A phenylalanine set among leucines and isoleucines marked this site on the RCK N-terminal domain-containing protein from Flavobacterium urocaniciphilum. Helices supplied a largely hydrophobic surface, and neighboring loops added charged side chains. Every structure and binding effect described here was computed, and none was measured.

The target sequence was: MVAMFFYKMIFMRNVYVYDKKKYFYFFLRKRLINDFNLLRINESEMLNFKSTNNNDICIFVLNDVIDAIDFIKFNSLFKDRIIICTEKKYIHEEFNILLKNKSVDISKLKNGFVQDLLFKINKLITY

The starting design, a 64-residue minibinder, was: EFDRLMAQKQEMAKPYLVPKKEADAIEAAGGEQGPDYPRLKELDAELFEMDKAFIPVVKKVFAL

Predicted complex (target, then binder):
Amino acid sequence: MVAMFFYKMIFMRNVYVYDKKKYFYFFLRKRLINDFNLLRINESEMLNFKSTNNNDICIFVLNDVIDAIDFIKFNSLFKDRIIICTEKKYIHEEFNILLKNKSVDISKLKNGFVQDLLFKINKLITY
Amino acid sequence: EFDRLMAQKQEMAKPYLVPKKEADAIEAAGGEQGPDYPRLKELDAELFEMDKAFIPVVKKVFAL
């Protein structure tokens, strides 16, 4: 157990999840615990959040179009290493074009979107 | 400018507050399986129109 904790700290990439409702963070944690070090950012933490690693990646859950204003801050902090996840197909369609394929439609909580999310996360990883 | 963006967000969010709160309550109380599903559909349509109206505004902000 202690060895697994050190392995996650040293070798696993940090993926921060901004999710106002938190259910998506817990969903991802159950499925990606062995792939990434998943860290949650809630709405109260957003104002004072600072990234501590230039290789950190953000998953931003966008519930309404207006949440995109908050996204601007996170995109700057993560230097474009950010992916939008949304349950609204019309938001996904607009932002996937706007952000050059960095949006995932999660309206169907099936393993298919998890594969798409992993593909897009891996495209952001630099070696 | 981040302060200006946050002030702009607060003004844009005002028409969302009441319909969003009601929709969230219906979702928590059973959502599509409850007797309030027709009302939820109405609220979702209202929220969709607000999102549609704000997409051009948000896109201009992203272009900066």

In the starting model, the binder's first helix lay against target I66, I69 and D70, while its second ran from target Y90 past F95 to L98 and L99. Each mutant was made from the running best, initially this design, and compared with it. All swaps were in the binder.

Introduced into the running best, F2->D produced a large loss in predicted binding. F2 had rested against target K73, so an aspartate might have offered a salt bridge, but the mutant could not be placed reliably on the target. A nearby opposite charge was apparently no substitute for the ring.

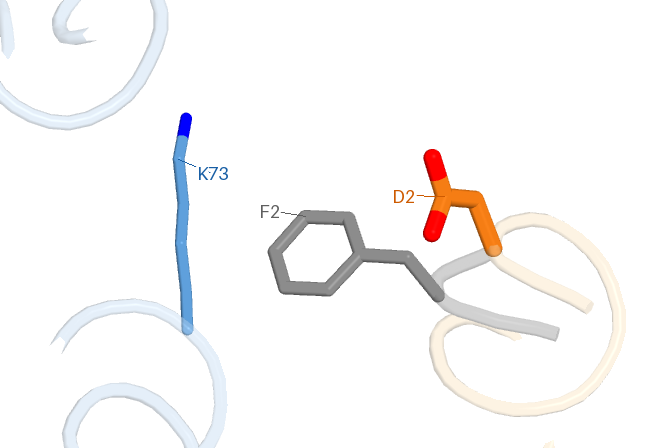
F2->D beside target K73, with the old side chain in gray, the new one in orange and the target in blue. Here and below, any dashes link polar atoms that lie close in one sampled model; the text goes by what most predictions agree on, which may be fewer bonds.

D24->E/F48->W/K59->G read as a steep drop in predicted affinity. D24 and K59 had formed salt bridges with target K21 and E94, and F48 had touched target Y90. No dependable complex emerged. Glycine removes a side chain and tends to loosen helices, making it a plausible but unproven culprit.

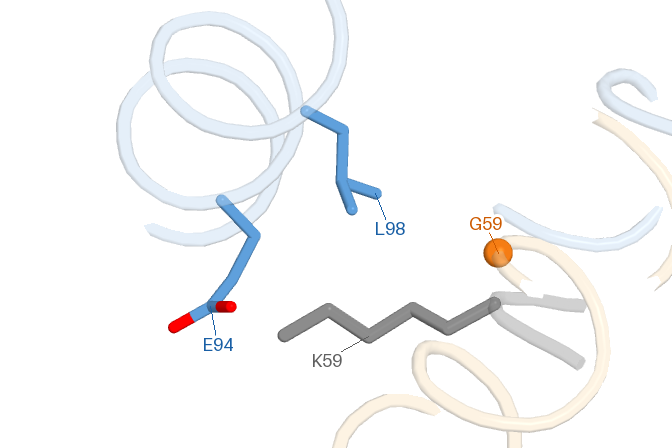
K59->G with target E94 and L98.

With K9->L included, the binder was predicted to outbind the running best, and the swap was kept. Lysine had paired with target D70 but also sat near the like charge of target K20. Leucine retained only the contact with target I69, and the binder shifted, bringing its F2 and M6 onto target I72. Less repulsion and a better hydrophobic fit probably outweighed the lost salt bridge.

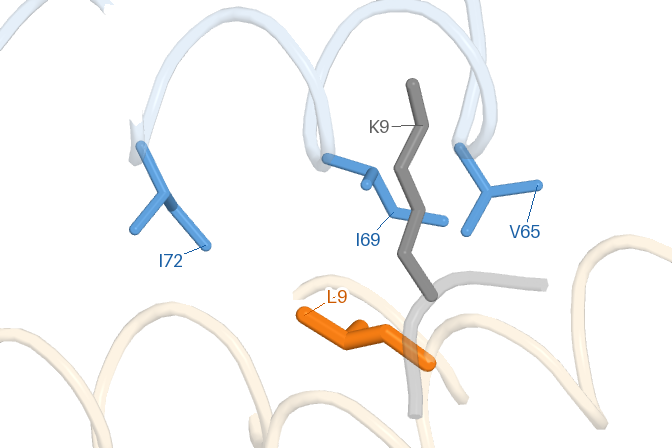
K9->L near target V65, I69 and I72, with the old binder laid onto the new pose.

Modelled engagement of the target by the F48->K mutant persisted essentially unchanged, so F48 stayed. Both side chains leaned on target Y90, suggesting that lysine's methylene groups could stand in for a ring there.

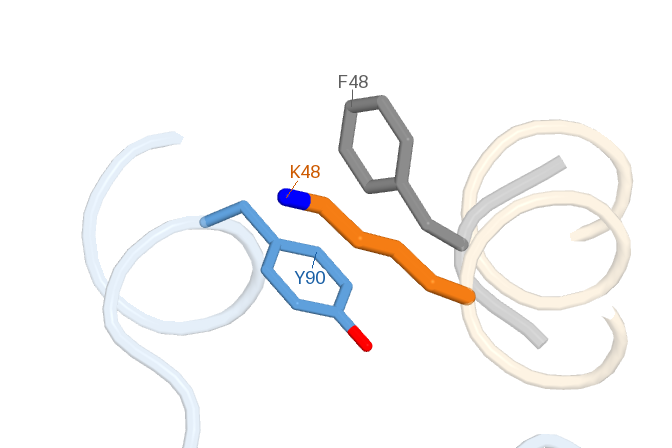
F48->K beside target Y90.

M6->E/D24->Y/D51->M strongly disfavored predicted binding. Position 6 left target I69 and I72 for a salt bridge with K73, while the new tyrosine only grazed the target. M51 made nonpolar contacts but surrendered aspartate's salt bridge to target K88 and hydrogen bond to Y90. The binder shifted, and its new contacts seemingly did not repay those losses.

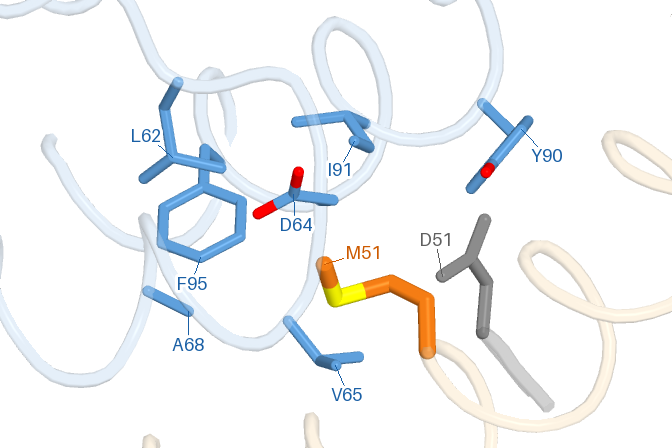
D51->M among target D64, V65, Y90 and I91.

Adding A13->W/D51->W/F62->K to the running best caused a large loss in computed binding and left no trustworthy pose. Tryptophans replaced a small alanine near target I66 and the aspartate that paired with target K88. Lysine put a charge where F62 had met target F71, N75, L98 and L99. Either crowding or charge burial could have been responsible.

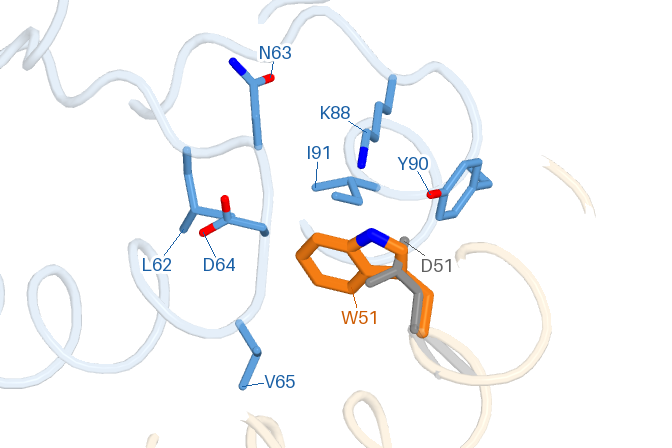
D51->W near target D64, K88 and Y90, with the mutant laid onto the earlier design's pose.

The verdict on Y16->F/K59->M/F62->W was much weaker predicted affinity. Without its hydroxyl, residue 16 lost a hydrogen bond to target K88 and made no lasting contact. M59 still touched target E94 but could not form the salt bridge. W62 kept the same neighbors as phenylalanine, so the lost polar interactions offered the more visible explanation.

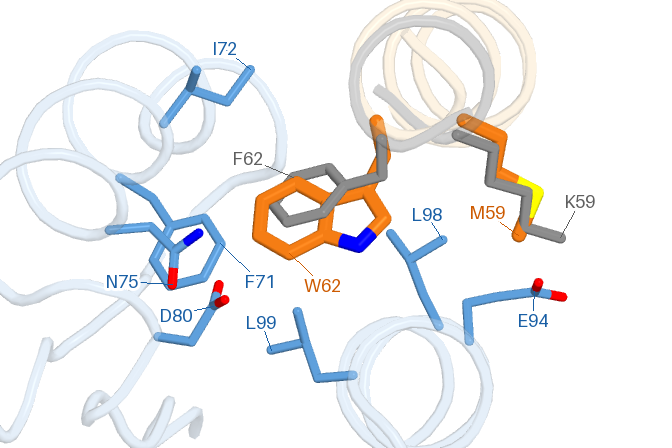
F62->W/K59->M with target F71, N75, E94, L98 and L99.

Carrying L9->W/K20->E/F62->M, the binder was expected to underperform the running best by far. Glutamate removed a positive charge near target K88 but introduced a negative one beside target D64, and tryptophan added bulk by target I69. With no reliable complex to inspect, the cause remained open.

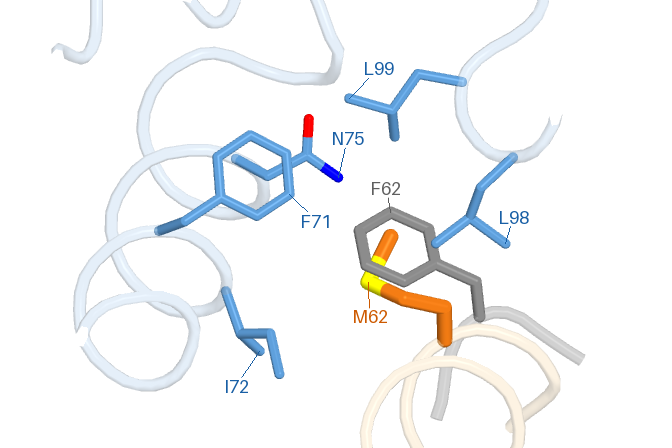
F62->M with target F71, I72, N75, L98 and L99.

Predicted engagement by the L9->Y/F54->L/F62->L mutant waned. Y9 found hydrogen bonds to the target backbone, but L54 lost target A68 and F95, and L62 lost target N75 and L99. Binder Y16 also let go of its partners. The leucines may have been too small to fill the space the two rings had occupied.

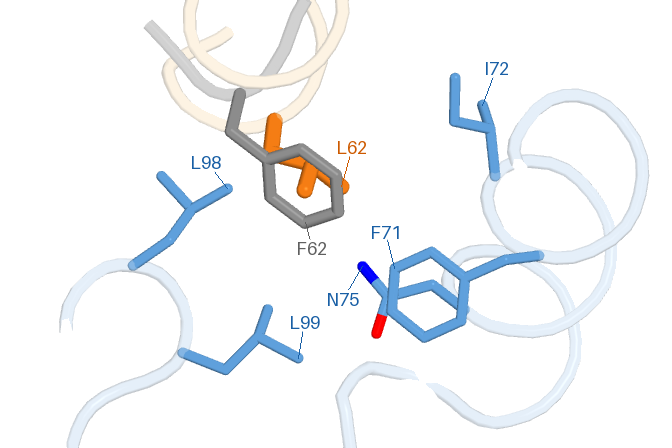
F62->L near target F71, N75, L98 and L99.

Y16->Q/K20->W/F62->M disfavored binding in the model. Q16 lacked tyrosine's hydrogen bond to target K88, and both it and W20 merely brushed target D64. M62 kept target F71, L98 and L99 but lost N75. Thinner contact at both ends of the interface was the likely cost.

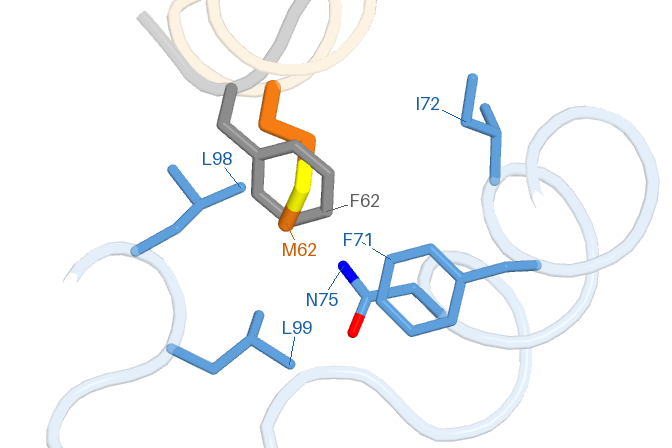
F62->M beside target F71, N75, L98 and L99.

Introduced together, Y16->K/F48->Q/F54->W produced a gain in predicted binding, and all three were carried forward. K16 formed a salt bridge with target D64, and Q48 stayed against target Y90. W54 kept phenylalanine's contacts with target D64, V65, A68 and F95 while also reaching I91. The larger ring plausibly filled this hydrophobic patch better, although this mutant alone could not assign the credit.

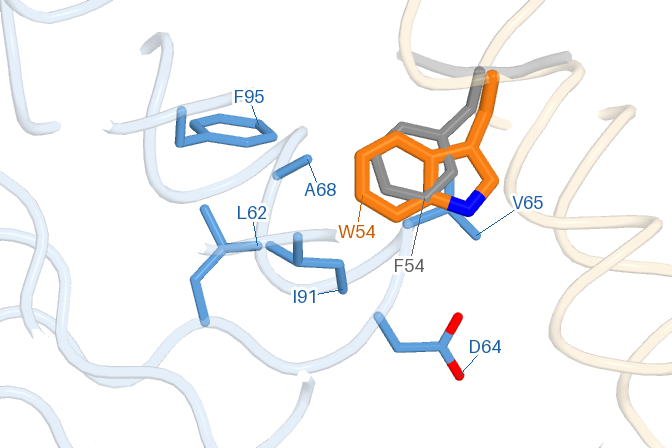
F54->W among target D64, V65, A68, I91 and F95.

P15->A/Q48->F/W54->F made no real difference to predicted affinity and was not adopted. Position 15 had no stable contact either way, and position 48 remained on target Y90. F54 gave up target I91 and F95, while binder D51, I55 and V58 gained contacts around target V65 and A68, perhaps in compensation.

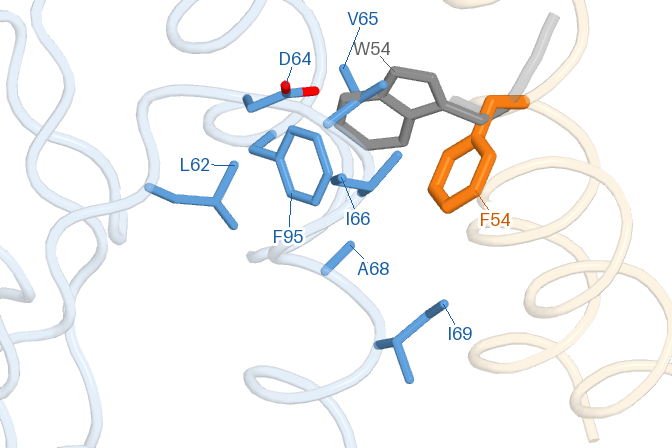
W54->F with target V65, I66, A68, I69 and F95.

With K59->L/V61->S/F62->W, the binder was predicted to fall far short of the running best. L59 traded the salt bridge to target E94 for hydrophobic contacts, and S61 added a backbone hydrogen bond to target N75. W62 left target L98 and reached toward I82 and I84, while binder W54 lost target F95. The rearranged helix end may have disturbed the central packing.

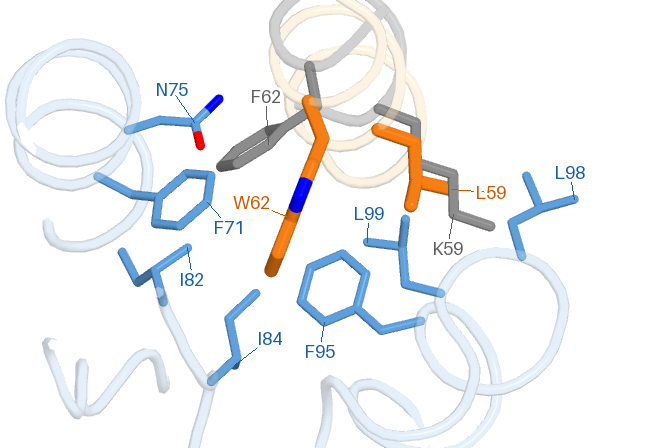
F62->W/K59->L near target F71, I82, I84, F95 and L98, with the old binder laid onto the new pose.

Computed engagement by the single mutant W54->F waned sharply. The smaller ring touched target V65 and I66, abandoning D64, A68, I91 and F95. This isolated the value of tryptophan in the running best, probably a matter of its reach. The same swap had been tolerated alongside P15->A/Q48->F, so its cost depended on the surrounding sequence.

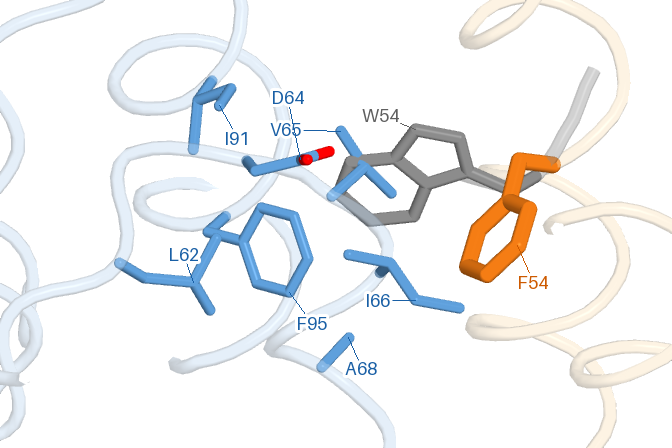
W54->F among target V65, I66, A68, I91 and F95.

M6->F/K59->N/V61->M weighed heavily against predicted binding. F6 added a contact with target K73 and M61 stayed on target I72, but the short, neutral N59 scarcely reached target E94 or L98. Binder K16 also lost its pairing with target D64. Extra hydrophobic bulk apparently could not offset the missing salt bridges.

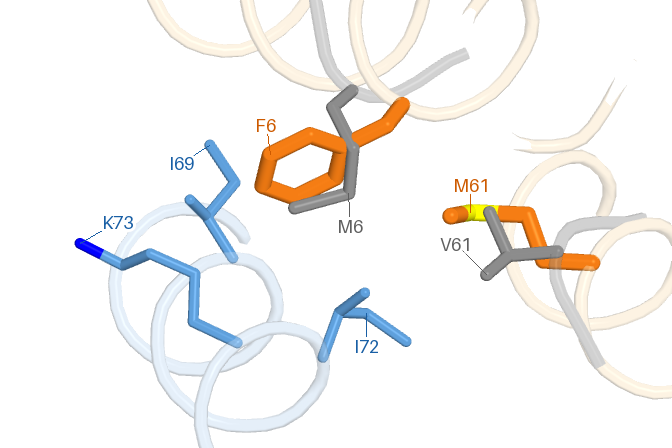
M6->F/V61->M with target I69, I72 and K73.

Placed in the running best, K16->Y/P19->V/Q48->F yielded a gain in predicted binding, and the mutant took its place. Y16 lay across target D64, V65 and I66 and hydrogen-bonded to K88, while F48 met target Y90. Binder K20 now paired with target D64, and binder D51 with target K88. V19 made no persistent contact, though removing a proline might have steadied the first helix.

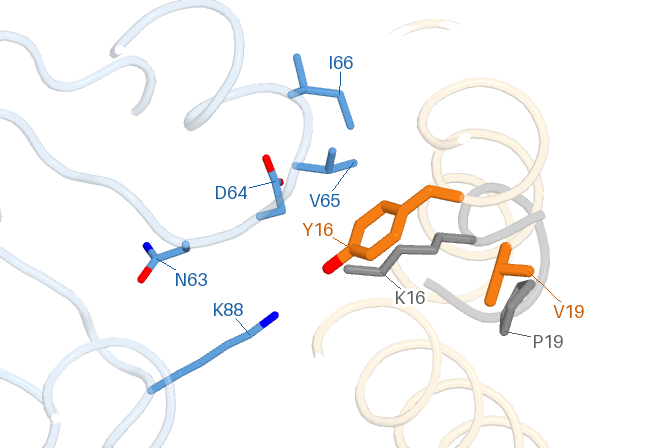
K16->Y/P19->V near target D64, V65, I66 and K88.

For K59->R, the prediction was no real change in affinity, and lysine was retained. Arginine preserved the salt bridge to target E94 while losing the contact with L98, suggesting that charge mattered most here.

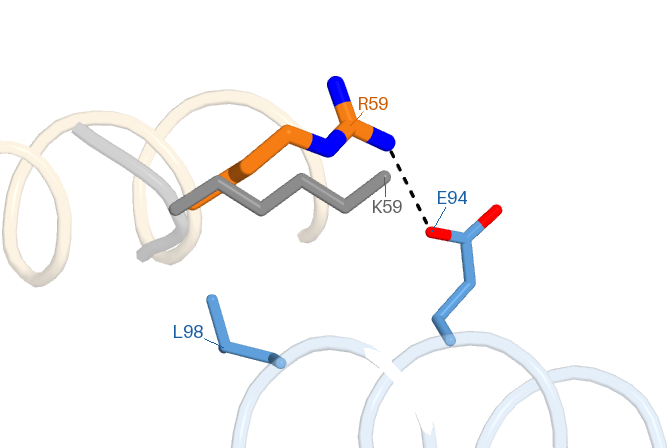
K59->R with target E94 and L98.

With L9->Y/A13->K/F48->I in place, the binder was expected to trail the running best by a wide margin. Y9 hydrogen-bonded to the backbone of target I66, K13 pressed on the same residue, and I48 stayed on target Y90. Binder F2 and M6 both lost target I72, so the larger side chains may have levered the first helix out of position.

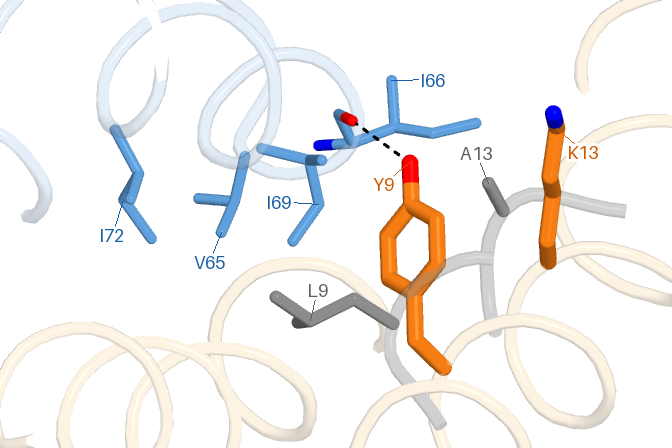
L9->Y/A13->K with target V65, I66, I69 and I72.

The best design overall was the one produced by K16->Y/P19->V/Q48->F. Because positions 16 and 48 had returned to their original residues, it differed from the start only by K9->L/P19->V/F54->W, yet its predicted binding was far better and its interface was modelled with confidence.

Its sequence was: EFDRLMAQLQEMAKPYLVVKKEADAIEAAGGEQGPDYPRLKELDAELFEMDKAWIPVVKKVFAL

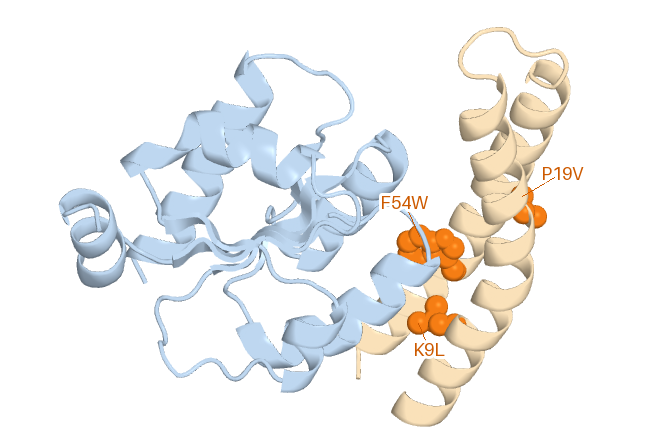
The whole final complex, with the target in pale blue, the binder in pale orange and the side chains that differ from the start as orange spheres.

Taken together, the predictions favored a binder with a closely fitted hydrophobic center and polar partners around it. The center called for tryptophan at binder position 54 against target V65, A68, I91 and F95, phenylalanine at 62 against target F71, L98 and L99, and leucine at 9 on target I69. Binder F2, M6, V58 and V61 covered target I72. At the rim, the favored arrangement put binder Y16 and D51 on target K88, binder K20 on target D64, and lysine or arginine at 59 opposite target E94. Position 48 was more permissive, since lysine served about as well as phenylalanine, and valine at 19 accompanied a gain without being tested alone.

The predictions argued against aspartate at binder position 2 and against shrinking W54 on its own. Less directly, because these swaps came in groups, they also disfavored aromatic rings at 9, large side chains at 13, hydrophobic replacements for D51, loss of the positive charge at 59, and every tested substitute for F62.